# Shaping an antibody against a FeoA family protein

On a FeoA family protein from Eubacteriales, a few strands and their connecting loops lie beside a pair of helices, forming a surface of mixed hydrophobic and charged side chains. This is the patch our binder, an antibody Fv, covers. All structures and changes in binding here come from computation, not measurement.

Target: MTLDSVKRGQRVKILSIPDDMIRTQAIRFGIAEGAVVTCREIVPAGPVVISLHNQEIAIGRKLAKNIMVEAVVSSPEKALPDKIE

Starting antibody: VH: EVQLVESGPALVKPTQTLTLTCSFSGFSLSSPGLALSWIRQPPGKALEWLALIMDLSRRDYITYSSSLKTRLTISKDTSKSQVVLTMTNMDPVDTATYYCARVRLDDDGVPMGMDLWGRGTLVTVSS VL: QPVLTQPPSASGTPGQRVTISCSGSSSNFGGLYISWYQQVPGTAPKLLIYGDNKRASGVPDRFSGSKSATSASLAISGLQSEDEADYYCAASDPGIITSTVFGGGTKLTVL

Predicted complex (target, then binder):
């Protein structure tokens, strides 16, 4: 899923940023593959606000649509499931 | 119809706290993609950005100039259509015209910067 | 933090084309959005150009902006006496509502 589709309070891990220009842009804010961010707010027709490294960052929807993410399991190391990917 | 007006003291003494109010009309900061910034300009010198506040409905999104953040506090009062900037420990080098300005995205989602400015208010810090 | 450098002054005669430059100290200058503001003496700044090359509402098409990897330019064609003002470039991050850095300004004189 993309960063613009994340819900308030959800923690997500940055998977990939396919476009090189957008990836270079995102890295400048600390938004890199493997980073874990928390969605703090989603403004309708406005920015997505995330928290990263003790700061909040408001990201425009156009930029957020080009950032691939996956949900972080709430307790992945505590859960000993057989089939979690 | 759409405007911003800065108000506050014209003169402050060194070490005092400056409080400035931006009163706005013709729009709501609750509208998506809108924010309000404070900018200052010392006489004969360049513009310097100070702070930004955006309404996120549940709380505010706030950023400050990194060099001044320990001295700045920004807040809003939605019932009065006002934004307030407080700057502590004023010094003669802080003498400037202080502006508030609206920030928004255009119809294509590109940040427009500061598309509407108040007239500014001169604050003099005595020596 | 990036520093934006502008020439302190520029001049031209009515009808000429004038270019005002803005260069950045940051290696990622090409990845920033550049905006331009006009400030007539004694008045507040007015947005002219945003997103590197887009004109703000009500700005005549004789004002144009461009940007390269290392610098940006404001061009004013068909120079008019009312164009005499201070001009500021500003840099911000695309798609992010955060800090803005202003250049030192250029005083344009119309001869």

Numbering runs sequentially along each chain. Antibody residues are marked heavy or light, and all others belong to the target. At the start, the heavy CDR2 loop lies across the strands, while light CDR3 touches Phe29 and Gly60. Each trial mutates the best design so far and is compared with it.

## Heavy CDR2 and the target's strands

What does heavy S57L+R59L do? Predicted affinity rises, and both mutations are kept. Heavy Leu57 rests against Glu41, whereas the serine had no steady contact. Heavy Leu59 gives up the arginine's salt bridge to Glu56 and only grazes the strands, while heavy Arg58 gains a backbone hydrogen bond to Glu41. The gains may outweigh the lost bridge and some lost packing nearby, but neither mutation can be credited alone.

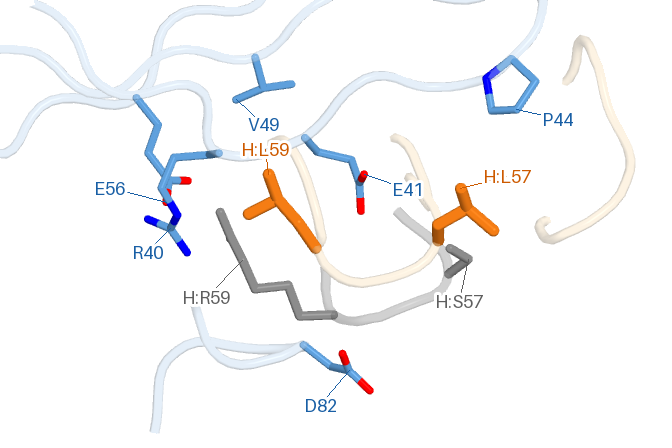
Heavy S57L+R59L near Arg40, Glu41, Val49 and Glu56, with old side chains gray, new ones orange and target residues blue. Only one of the repeated predictions is pictured each time, with dashes for its possible hydrogen bonds; the text goes by what most predictions agree on, which may be fewer bonds.

## The CDR3 loops and their neighbors

How do two added methyl groups fare, in heavy G109A + light G95A? The pair scores below the best design so far. Heavy Ala109 meets Gly46 and Pro47 more fully than glycine did, and light Ala95 reaches Leu63 while keeping its backbone hydrogen bond to Gly60. These added contacts do not explain the decline.

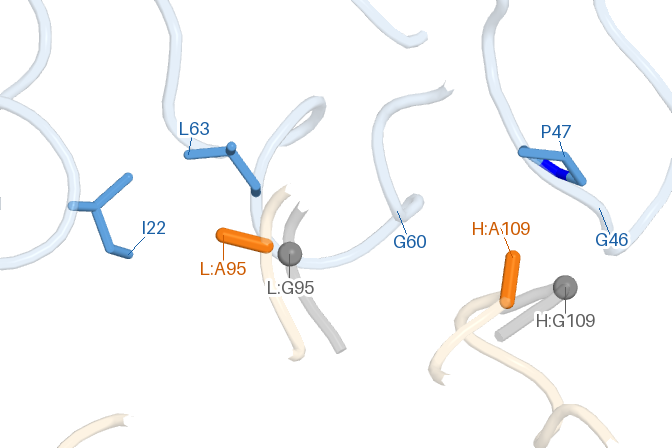
Heavy G109A + light G95A with Gly46, Pro47, Gly60 and Leu63.

What about light I96T+I97P? Predicted affinity falls sharply, and the antibody cannot be placed reliably. Previously, light Ile96 touched Phe29 and light Ile97 made a backbone hydrogen bond with Ala58. Threonine is less hydrophobic, and proline restricts the backbone and lacks an amide hydrogen, so either could be responsible.

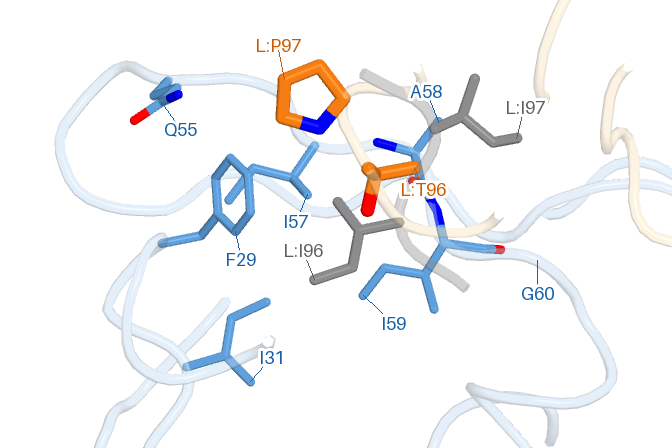
Light I96T+I97P laid onto the earlier pose, near Phe29, Ile57 and Ala58.

Does light S27F, in CDR1, make a difference? The predicted effect is about neutral, so the serine stays. It only brushes Met21, whereas the ring lies against Met21 and Thr24, apparently to little benefit.

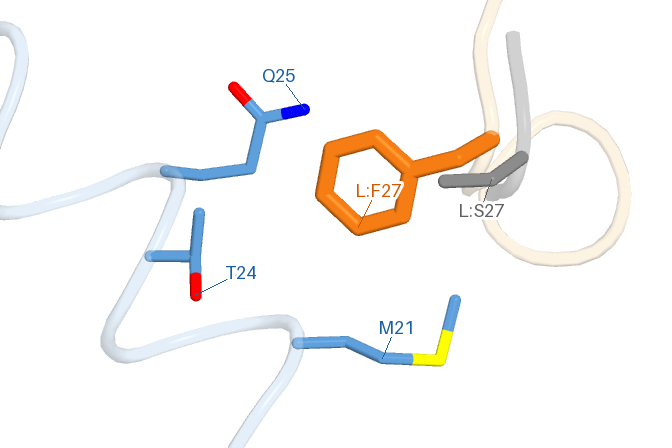
Light S27F beside Met21, Thr24 and Gln25.

What happens with heavy Y61N+G109Y? The modelled interaction gets much weaker, with no dependable binding arrangement. Heavy Tyr61 had covered Ile57 and Ala58 and hydrogen-bonded to the Ala58 backbone. Asparagine may be too short for that role, or the new tyrosine may crowd the loop around Gly46.

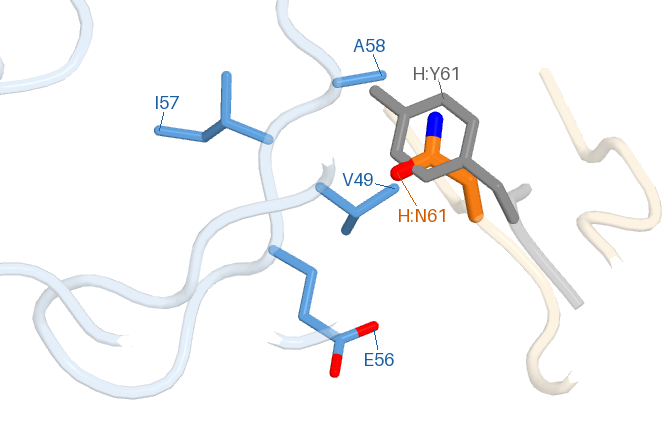
Heavy Y61N with Val49, Glu56, Ile57 and Ala58.

And heavy G109F + light I96L? Predicted affinity is lower. Heavy Phe109 contacts Val43, Gly46 and Pro47, and light Leu96 trades Phe29 for Ile22, Gln25, Ile57 and Leu63. Meanwhile, heavy Asp108 loses its backbone hydrogen bond with Arg61 and its contact with Lys62, which may cost more than the new packing returns.

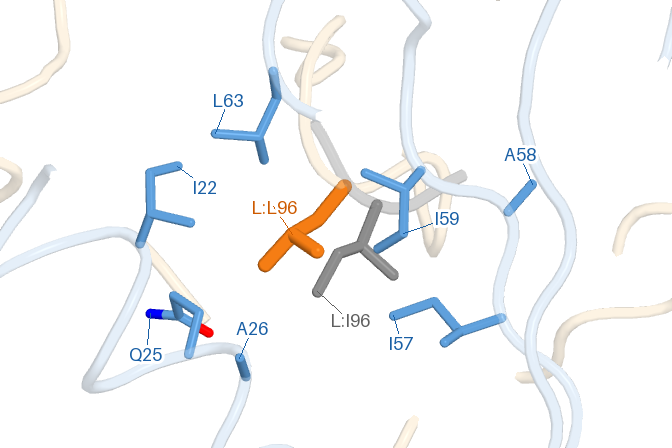
Light I96L among Ile22, Gln25, Ile57 and Leu63.

How does light P94E+I97V compare? It scores above the best design so far and replaces it. Light Val97 drops the isoleucine's contact with Pro47 but retains the packing and backbone hydrogen bond at Ala58. Light Glu94 has no steady partner, where proline skimmed Gly60, and heavy Asp108 now meets Gly60. The loops may settle more comfortably, though the contacts offer no clear cause.

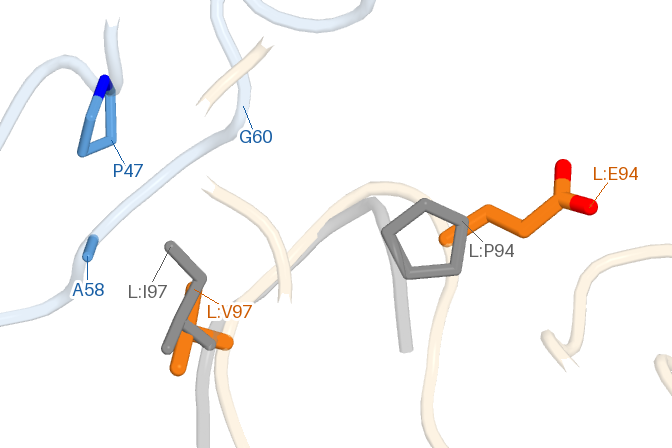
Light P94E+I97V near Pro47, Ala58 and Gly60.

## Along heavy CDR2

What does heavy Y61E do by itself? The predicted effect is strongly negative, and no trustworthy pose emerges. The tyrosine had spanned Glu56, Ile57 and Ala58 and bonded to the Ala58 backbone. Glutamate removes the ring and would put a negative charge near Glu56, both plausible penalties.

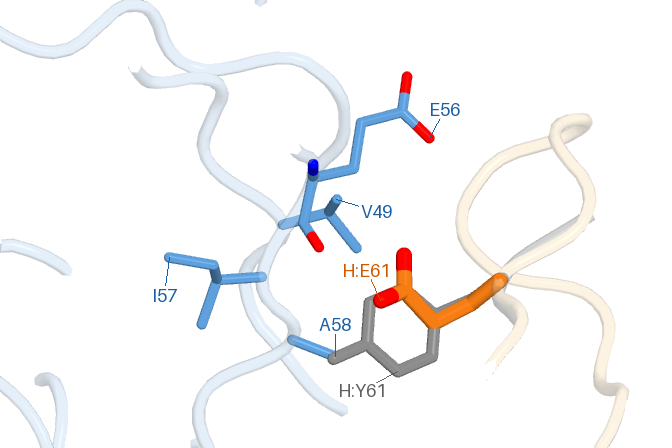
Heavy Y61E laid onto the earlier pose, beside Glu56, Ile57 and Ala58.

What follows from heavy R58E+L59M? Predicted affinity falls steeply, leaving the antibody's position uncertain. Heavy Arg58 had formed a salt bridge with Glu41 despite sitting near Arg8, and heavy Leu59 had leaned on Arg40 and Glu41. Reversing the charge probably turns attraction to Glu41 into repulsion, although methionine may contribute.

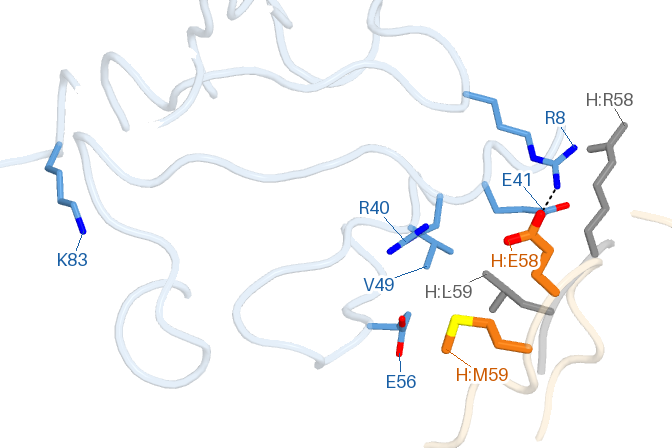
Heavy R58E+L59M with Arg8, Arg40, Glu41 and Val49.

How does the loop take heavy L56G+Y61K? This variant scores far below the best design so far and has no convincing placement. Glycine removes the side chain that covered Val43 and Pro47, while lysine replaces the ring over Ile57 and Ala58. Either loss could matter.

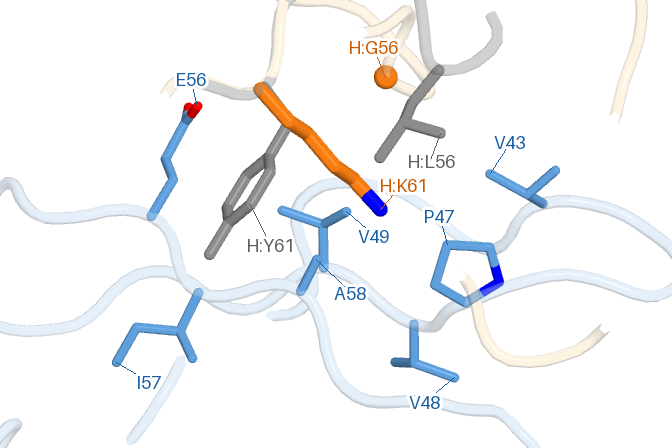
Heavy L56G+Y61K laid onto the earlier pose, near Val43, Pro47, Ile57 and Ala58.

What of the hydrophobic pair heavy L57F+Y61V? Predicted affinity is much lower, again without a reliable pose. Phenylalanine adds bulk where leucine met Glu41 and Val43, and valine has neither tyrosine's reach nor its hydroxyl. Every replacement of heavy Tyr61 has fared badly, though only glutamate was tested alone.

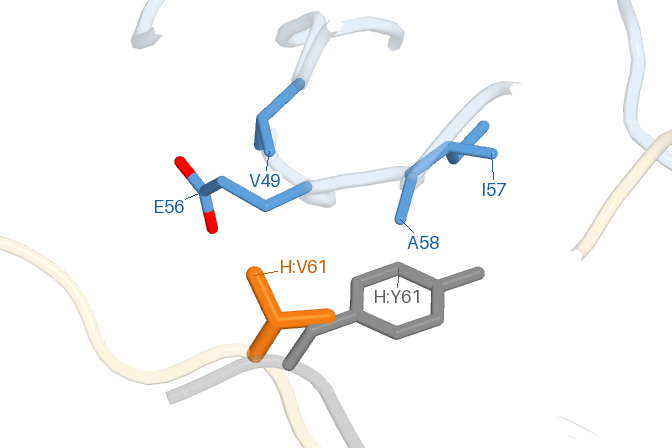
Heavy Y61V beside Val49, Glu56, Ile57 and Ala58.

## Across the helices and strands

What does a ring do in light G95F? The modelled interaction gets stronger, and the mutation is carried forward. Light Phe95 keeps glycine's backbone hydrogen bond with Gly60 and adds packing against Ile22, Lys62 and Leu63. Light Glu94 also gains a salt bridge to Lys62. The ring seems to fill hydrophobic space between the helices, where the earlier alanine reached only Leu63.

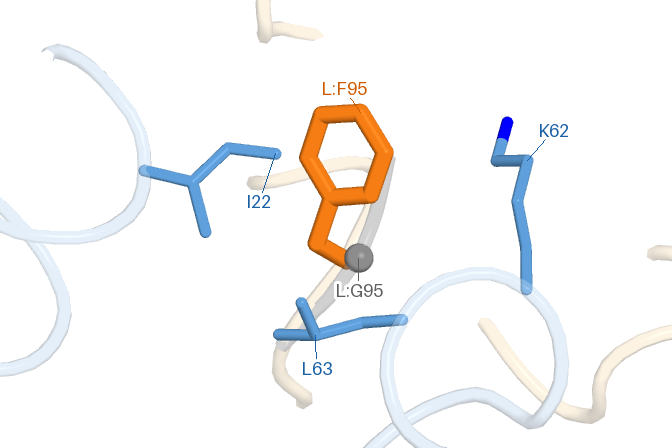
Light G95F with Ile22, Lys62 and Leu63.

How does heavy L56K fare? Predicted affinity falls a long way. Lysine holds on to Val43 but loses leucine's contact with Pro47. Heavy Leu57 also leaves Glu41, and heavy Arg58 loses its backbone hydrogen bond there. A charge on this hydrophobic patch may unsettle the neighboring loop residues.

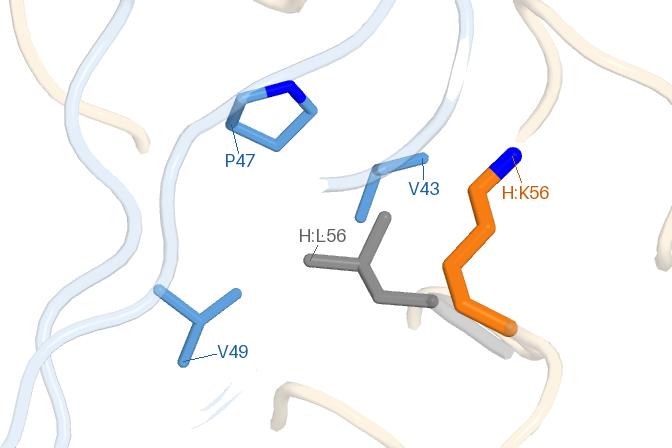
Heavy L56K near Val43, Pro47 and Val49.

What comes of heavy R58W + light E94D? The predicted effect is large and negative. Tryptophan still lies against Arg8 and Glu41 but cannot form arginine's salt bridge. The shorter aspartate contacts Gly60 and Leu63 instead of pairing with Lys62. New hydrogen bonds appear, but seemingly cannot offset the lost charge pairs and rearranged packing.

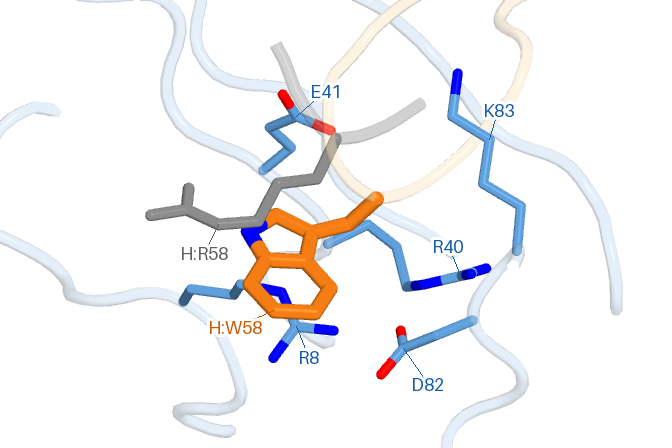
Heavy R58W among Arg8, Glu41, Asp82 and Lys83.

And light V97F? The modelled interaction becomes far weaker. The ring touches Pro47, Ala58 and Gly60, but valine's backbone hydrogen bond with Ala58 disappears. The antibody shifts, and heavy Arg58 loses its salt bridge and hydrogen bond to Glu41. The ring is probably too bulky for the original pose.

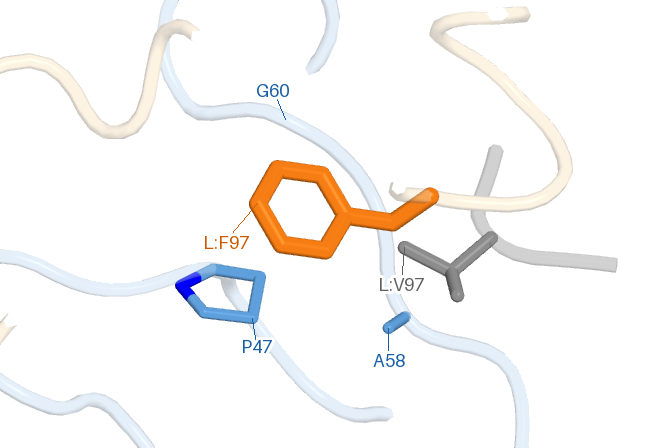
Light V97F with Pro47, Ala58 and Gly60.

## Around the rim of the interface

Does heavy M112S alter anything? Predicted affinity holds about level, and the mutation is not kept. Neither side chain steadily contacts the target, which may be why little changes despite some reshuffled packing elsewhere.

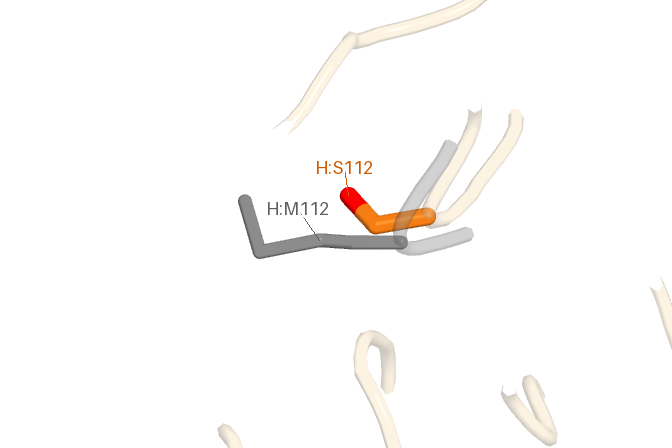
Heavy M112S, with no target residue close enough to draw.

What about light G31N+T98S? The pair scores about the same and is left behind. Light Asn31 just reaches Met21, where glycine had no steady contact, and light Ser98 meets Phe29 as threonine did. A new hydrogen bond from light Asp93 to Gln25 brings no evident gain.

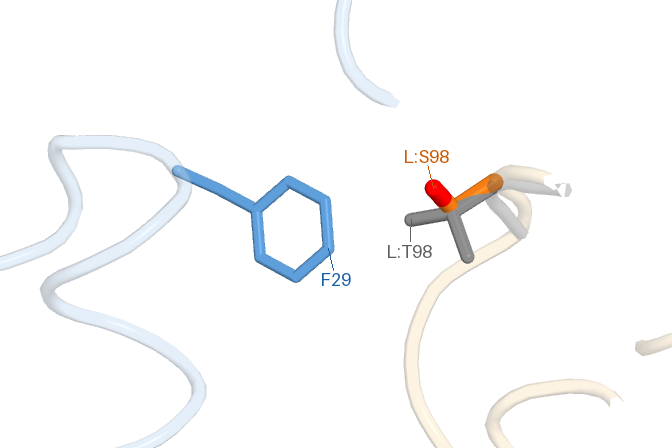
Light T98S beside Phe29.

Where does heavy L57M + light S27R land? The modelled interaction is essentially unchanged, so neither mutation is adopted. Methionine keeps leucine's contact with Val43 and exchanges Glu41 for Pro44, perhaps an even trade. Light Arg27, like the serine, finds no lasting partner.

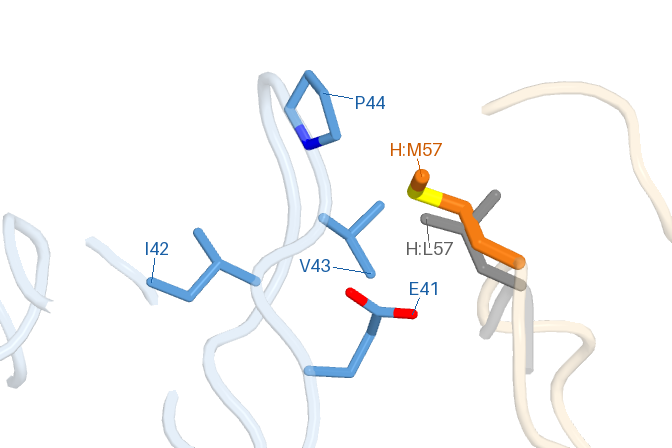
Heavy L57M with Glu41, Val43 and Pro44.

## The whole interface

The best design overall carries heavy S57L+R59L and light P94E+G95F+I97V. Its predicted affinity is far higher than the starting antibody's, and its interface is modelled with confidence.

Final antibody: VH: EVQLVESGPALVKPTQTLTLTCSFSGFSLSSPGLALSWIRQPPGKALEWLALIMDLLRLDYITYSSSLKTRLTISKDTSKSQVVLTMTNMDPVDTATYYCARVRLDDDGVPMGMDLWGRGTLVTVSS VL: QPVLTQPPSASGTPGQRVTISCSGSSSNFGGLYISWYQQVPGTAPKLLIYGDNKRASGVPDRFSGSKSATSASLAISGLQSEDEADYYCAASDEFIVTSTVFGGGTKLTVL

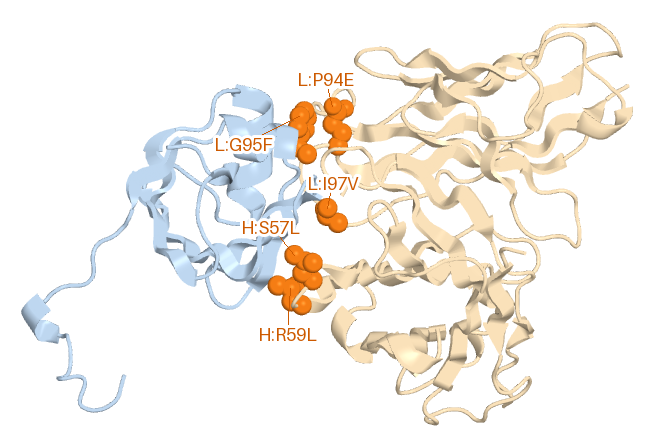
The final complex, with the target pale blue, the antibody pale orange and side chains that differ from the start as orange spheres.

On the strands, the predictions favor a hydrophobic heavy Leu56 over Val43 and Pro47, a positive heavy Arg58 paired with Glu41, and heavy Tyr61 supplying a ring and a hydrogen bond at Ala58. Leucines at heavy 57 and 59 help as a pair.

Toward the helices, they favor backbone hydrogen bonds from light Val97 to Ala58, light Phe95 to Gly60 and heavy Asp108 to Arg61. Around these sit a large aromatic at light 95, a compact branched side chain at light 97, light Ile96 against Phe29 and light Glu94 reaching Lys62. The evidence for light 94, light 96 and heavy 58 is less direct, since they change only in paired trials.

The predictions argue against lysine at heavy 56, replacing heavy Tyr61, bulk at light 97 and giving up the salt bridges to Glu41 and Lys62. Heavy Gly109 is also best left alone, as every pair that enlarges it scores lower. Extra packing appears most useful where it leaves the existing backbone hydrogen bonds intact.